The target is a bacterial cupin type-1 domain-containing protein: MSVPTRHESEVEALDLPGRRLQWLVNNGGIAAAHCSVCRILVAPGDKVSPAHSHPNGEEVIYIMSGSGRVLVAGEVAPVSAGSVVLFPKGAIHMLHNTSAVEMEVVCFFAPPTGLDNYVTHEGVDFPD

The starting antibody Fv, numbered sequentially along each chain: VH: EVQLLESGGGLVQPGGSLRLSCAASGFKFGYYLMNWVRQAPGKGLEWVSSIDGNGASIYYADSVKGRFTISRDNSKNTLYLQMNSLRAEDTAVYYCAGAKAYYTFDVWGQGTTVTVSS VL: DIQMTQSPSSLSASVGDRVTITCRSSQRIGGDLNWYQQKPGKAPKLLIFVASRLQSGVPSRFRGSGSETDFTLTISGLQPEDSATYYCQQDDNYPFTFGGGTKVEIK

A model of the two together, with the target as the first chain:
């Protein structure tokens, strides 16, 4: 068997509220049994909208570049390149690019995620 | 100070109805999955029902399905449990409890007592 | 439904003792296991979540361990205020189920 590999430039981006998204592992990416991985780009000032939660698993994000803040279970923290953030199973979260440059983020999900693992919370926003 | 305060318990005959309320303060109510958990006299804890922060996902224990209705009003920071067709086995202290992450009940009220007896 | 079997149902121990409470699930639940402490006439209080994470404000003498089906709560250096009933609870799937409880008494 050849090594399962795919460069991000080969992956079609989806335009979603507040980000562009590429599925790298599962959901049309490389097939894997135990995780999903996506890459997102967040334009300056944009929020990954709406605020949402993942009822069936947890998400870890790694900030590749840019800076901003996260809202997790009602608490706000700053993030920058090299930051890792845990979005606990069931926790309402939101990411905000507060900088003048595009934010690049890699998102890991365990177990694999899909449309049934996405619950929106339209009334939730950062407190300012 | 984080607080959950239950009310509406009391003595009721079998087949009767009660409505429990749980008033929340000191935390961001809309971020919490809210739950009812009950404890019969001298017995352990039993999960009864859950409702997510936006009210869209609702779950019930089999023992109460069709008889109990959970609801919430986020503008009033209040959780409700409508209990109909009450039975003797529903006799318990009813706690409200909240979870903001990992479905762990990190905030609890002190409970309200429901007694179903003729 | 996932059944949670907790043992022992009660134990008696002296201040300073190390006590161990076990909880077994009827199916694999990963680390989706919580421990609660309940004192008489009081509401339960979260001690441990995700099998091993200590809740804020809980003394470090409490430790959780295990995964999948076999879980343990350990109290190292038992204190008088630890006299209570302890419950495990799984949150892997609805309905969320509790163990039968372990009553810990101080000699």

All structures and outcomes here are computed, not measured, so real binding may differ.

Are heavy-chain Y31F and Y102T together predicted to help or harm binding?

They harm it greatly in the prediction. In the starting design, Tyr31 of CDR-H1 rests against target Leu71, Ala73, Gly74, Ile92 and Val124. Tyr102 of CDR-H3 hydrogen-bonds to target Glu58, lies against Pro88 and Lys89, and pairs its backbone with that of Lys89. The mutant cannot be placed reliably on the target. Threonine is probably too short to stand in for tyrosine, but this pairing does not isolate either substitution.

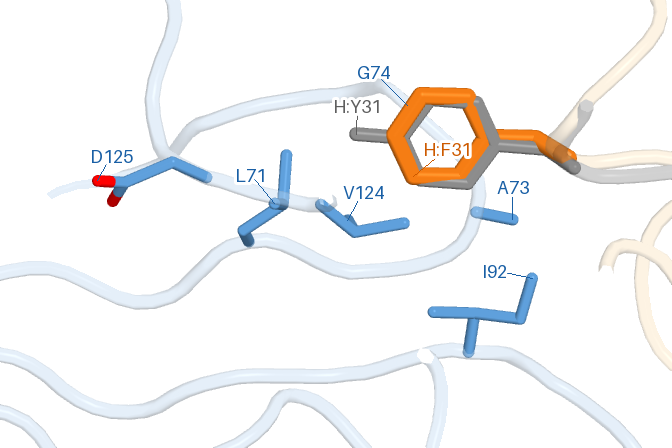
Heavy-chain Y31F, with the old side chain gray, the new one orange, and target residues including Leu71, Ile92 and Val124 blue. Here and below, any dashes link polar atoms that lie close in one sampled model; a bond that most other predictions lack is treated as absent in the text.

Is the antibody expected to bind better with heavy-chain Y31G and Y103M?

No, it is expected to bind far worse. Glycine removes the ring that covers the target's nonpolar patch around Ile92. Methionine replaces a CDR-H3 tyrosine that touches target Pro55 and Lys89 and hydrogen-bonds to the Pro55 backbone. No dependable binding arrangement emerges, and either loss could be responsible.

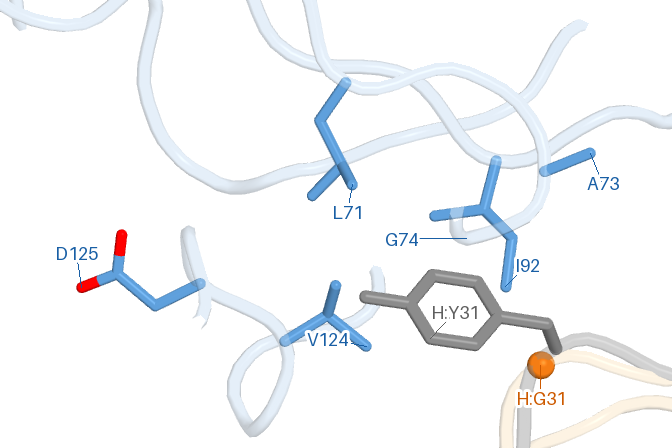
Heavy-chain Y31G, laid onto the earlier design's pose, near target Leu71, Ile92 and Val124.

Would a light-chain G31Y mutant be predicted to outcompete the starting design?

Plausibly not, as they look evenly matched. Neither glycine nor tyrosine makes a lasting target contact from this CDR-L1 position, so the added ring seems to have nothing to grip. The starting design is kept.

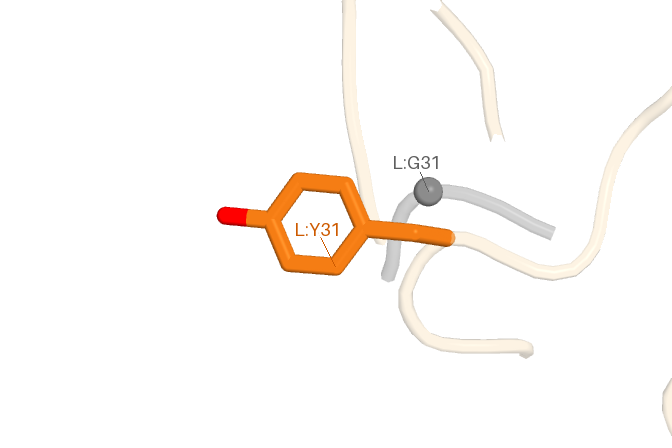
Light-chain G31Y, with no target residue close enough to draw.

Is the computed effect of heavy-chain Y31M on affinity enhancing, neutral or detrimental?

It is detrimental. Methionine still reaches target Ala73, Gly74, Ile92 and Val124, but loses Leu71. Being hydrophobic is apparently not enough: a narrow, flexible side chain probably covers this patch less well than a flat ring.

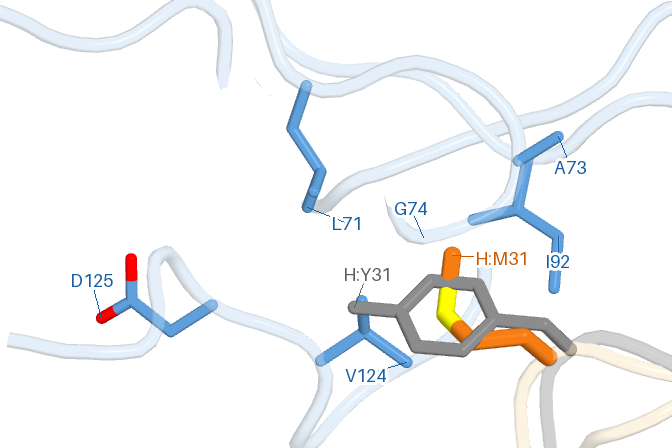
Heavy-chain Y31M beside target Leu71, Ala73, Gly74, Ile92 and Val124.

Does heavy-chain K100M help or harm predicted binding?

It harms it severely. Lys100 of CDR-H3 leans on target Ala73, and with methionine the antibody's placement becomes uncertain. That modest contact does not explain so large a loss. Since methionine is similar in size, the charged tip may matter, perhaps for the loop's shape.

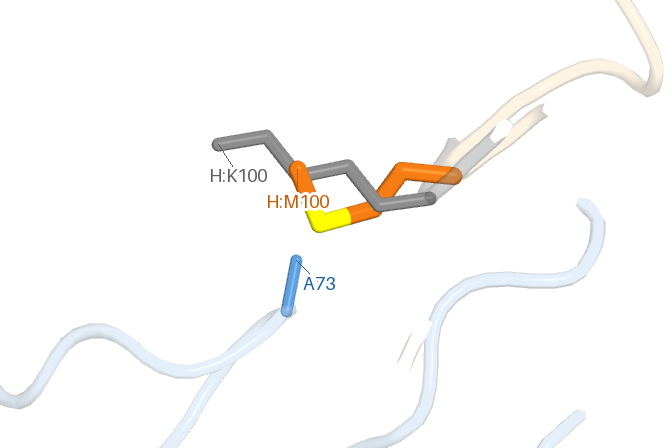
Heavy-chain K100M next to target Ala73.

Does modelled binding improve with heavy-chain G30L and Y102I?

No, it becomes much worse. Gly30 of CDR-H1 only grazes target Ile92, whereas Tyr102 engages target Glu58, Pro88 and Lys89. The mutant has no trustworthy bound structure. Isoleucine lacks both the ring and the hydroxyl, which makes Y102I a reasonable suspect, although the added leucine may contribute.

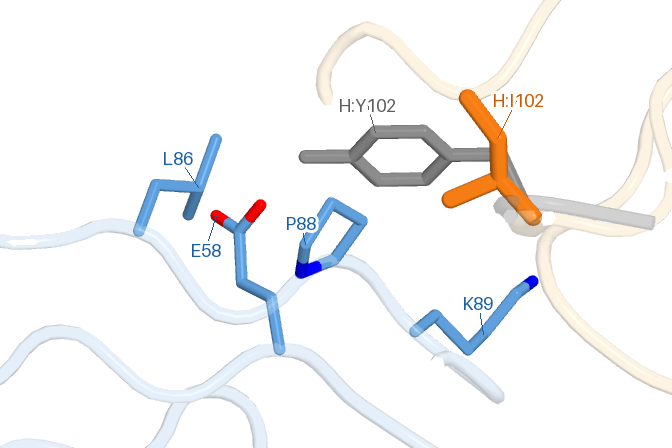
Heavy-chain Y102I among target Glu58, Leu86, Pro88 and Lys89.

Would a mutant with heavy-chain Y31F alone be expected to outcompete the starting design?

Yes, plausibly it would, and it becomes the best design so far. Phenylalanine keeps the contacts with target Leu71, Ala73, Gly74, Ile92 and Val124. The tyrosine hydroxyl makes no hydrogen bond to the target, so removing it probably lowers the cost of burying the ring. This also points to Y102T as the damaging half of the first mutant.

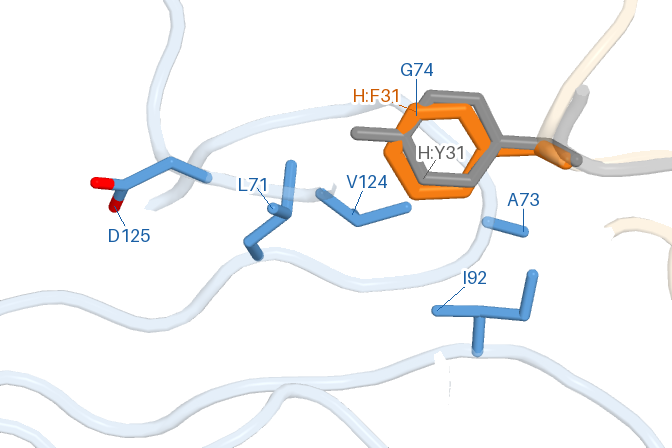
Heavy-chain Y31F against target Leu71, Ala73, Gly74, Ile92 and Val124.

Is heavy-chain F31P enhancing, neutral or detrimental to predicted affinity?

It is strongly detrimental. The antibody no longer settles into a reliable position. Proline's small ring is unlikely to span the target patch from Leu71 to Val124 as phenylalanine does, and its constrained backbone may distort CDR-H1. Phe31 stays.

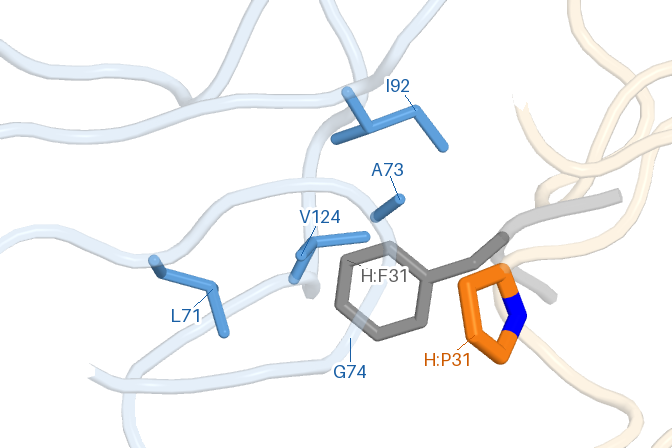
Heavy-chain F31P near target Leu71, Ile92 and Val124.

Do heavy-chain G30I and light-chain D91P together help or harm computed binding?

They help, and both are carried forward. Heavy-chain Ile30 sits against target Val124, where glycine merely brushed Ile92. In CDR-L3, position 91 hardly meets target Lys89 before or after, but neighbouring light-chain Asp92 gains a salt bridge to that lysine. Proline may shape the loop to present Asp92, though the shares of the two substitutions cannot be separated here.

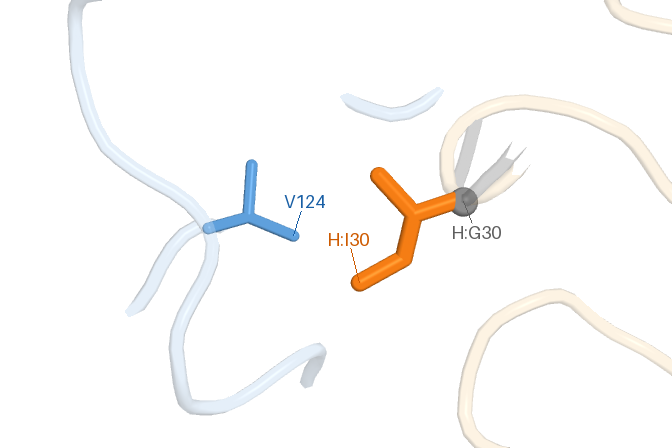
Heavy-chain G30I beside target Val124.

Is binding predicted to be better with heavy-chain I30L, D52T and Y102D?

No, it is predicted to be far worse. In the best design so far, Ile30 touches target Val124, and Asp52 of CDR-H2 skims target Val119 and His121. The mutant's placement is too uncertain for its contacts to be read. Aspartate at 102 removes the ring and would bring a negative charge near target Glu58, a plausible cause, though the other substitutions are not cleared.

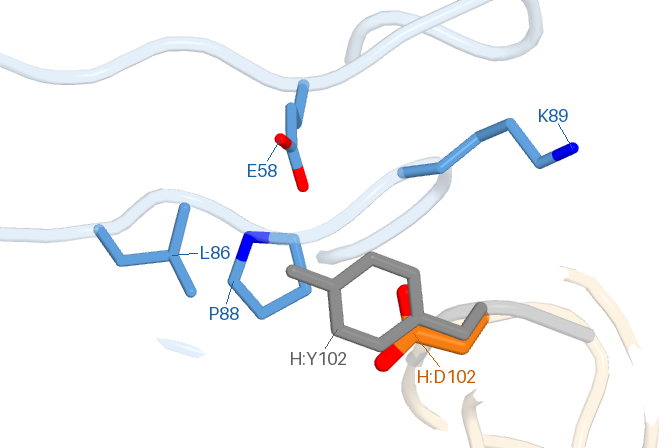
Heavy-chain Y102D among target Glu58, Leu86, Pro88 and Lys89.

Would a mutant combining heavy-chain D52E with light-chain G31Y and D32F be expected to outcompete the best design so far?

Yes, plausibly it would, and all three are kept. Light-chain Phe32 in CDR-L1 gives up the aspartate's salt bridge to target Lys89 and lies against that lysine instead. Light-chain Asp92 retains its own salt bridge and adds a backbone hydrogen bond to Lys89. With its charge already paired, the lysine may gain more from a ring along its hydrocarbon stem than from another acid.

Heavy-chain Glu52 only grazes target His121, and light-chain Tyr31 still has no lasting contact. Elsewhere on the heavy chain, Asn54 gains a backbone hydrogen bond to target His121 and Tyr102 now presses against target Glu58, while Tyr103 loses its hydrogen bond to target Pro55. No substitution can be credited alone.

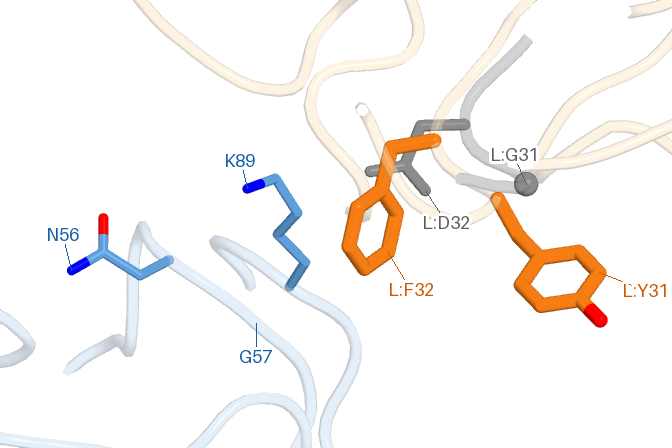
Light-chain D32F and G31Y near target Asn56, Gly57 and Lys89.

Is the modelled effect of heavy-chain I30A on affinity enhancing, neutral or detrimental?

It is neutral, so Ile30 stays. Alanine gives up the contact with target Val124 and only brushes Ile92, which suggests that bulk here adds little. Light-chain D91P may therefore have mattered more in the earlier pair, although the surrounding design has since changed.

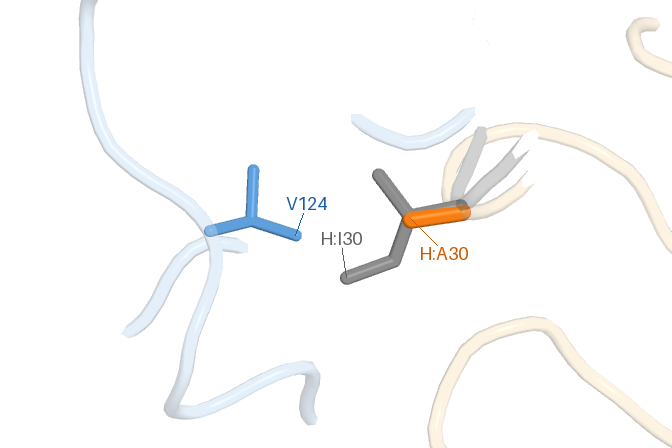
Heavy-chain I30A beside target Val124.

Does heavy-chain F29L with light-chain P91D and Y94F help or harm predicted binding?

It harms it badly. Heavy-chain position 29 in CDR-H1 and light-chain position 94 in CDR-L3 have no persistent target contact in either form, and light-chain Asp91 even gains a backbone hydrogen bond to target Lys89. However, heavy-chain Lys28 loses its hydrogen bond to the target Gly74 backbone, and heavy-chain Phe31 loses target Leu71. Phe29 may brace CDR-H1 from within, but the combination leaves the cause open.

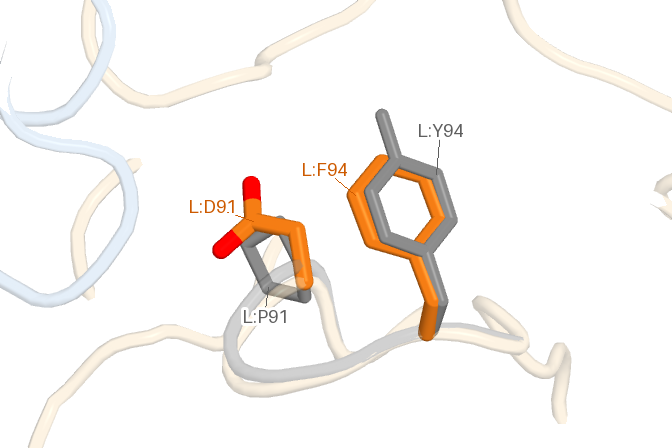
Light-chain P91D and Y94F, with no target residue close enough to draw.

Is the antibody expected to bind better with heavy-chain Y103N?

No, it is expected to bind far worse. Tyr103 lies across target Pro55, Lys89 and Gly90, whereas asparagine scarcely reaches Pro55 and Lys89. The tyrosine's hydrogen bond is already absent in the best design so far, so the loss probably reflects the missing ring surface.

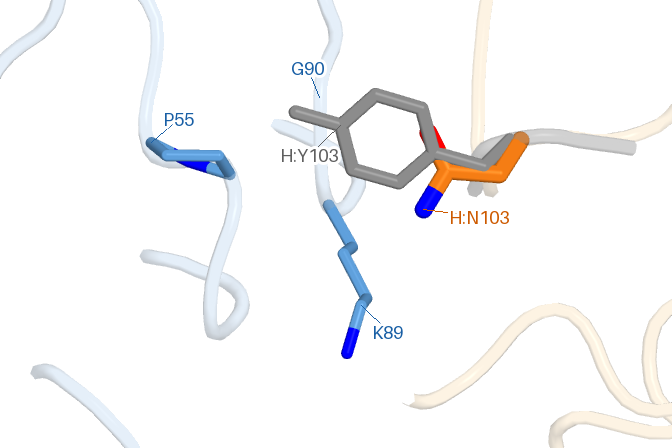
Heavy-chain Y103N beside target Pro55, Lys89 and Gly90.

The best design overall carries heavy-chain G30I, Y31F and D52E with light-chain G31Y, D32F and D91P. Its interface is modelled with confidence, and it is predicted to bind far better than the starting design.

Its sequence: VH: EVQLLESGGGLVQPGGSLRLSCAASGFKFIFYLMNWVRQAPGKGLEWVSSIEGNGASIYYADSVKGRFTISRDNSKNTLYLQMNSLRAEDTAVYYCAGAKAYYTFDVWGQGTTVTVSS VL: DIQMTQSPSSLSASVGDRVTITCRSSQRIGYFLNWYQQKPGKAPKLLIFVASRLQSGVPSRFRGSGSETDFTLTISGLQPEDSATYYCQQPDNYPFTFGGGTKVEIK

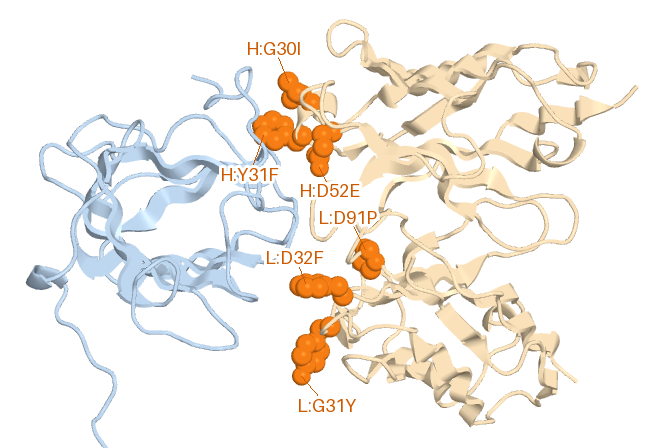
The final complex, with the target pale blue, the antibody pale orange, and side chains that differ from the start as orange spheres.

Against this target, the predictions favor aromatic rings at heavy-chain positions 31, 102 and 103. At 31, phenylalanine suits the nonpolar patch around target Leu71, Ile92 and Val124 better than tyrosine does, while methionine fares worse and proline far worse. Tyr103 covers target Pro55, Lys89 and Gly90, and Tyr102 offers a ring to target Pro88 and Lys89 and a hydrogen bond to Glu58. Every mutant lacking Tyr102 fares far worse, though each carries other substitutions.

Around target Lys89, the favored light-chain arrangement combines a ring at 32, an acid at 92 and proline at 91. On the heavy chain, Lys28 and Asn54 supply hydrogen bonds to the target backbone, and lysine is strongly preferred to methionine at 100. Heavy-chain position 30 and light-chain position 31 look more tolerant. The predictions argue against trading the interface rings for smaller or flexible side chains, and for caution with loop residues such as heavy-chain Phe29, which may support the interface without touching the target.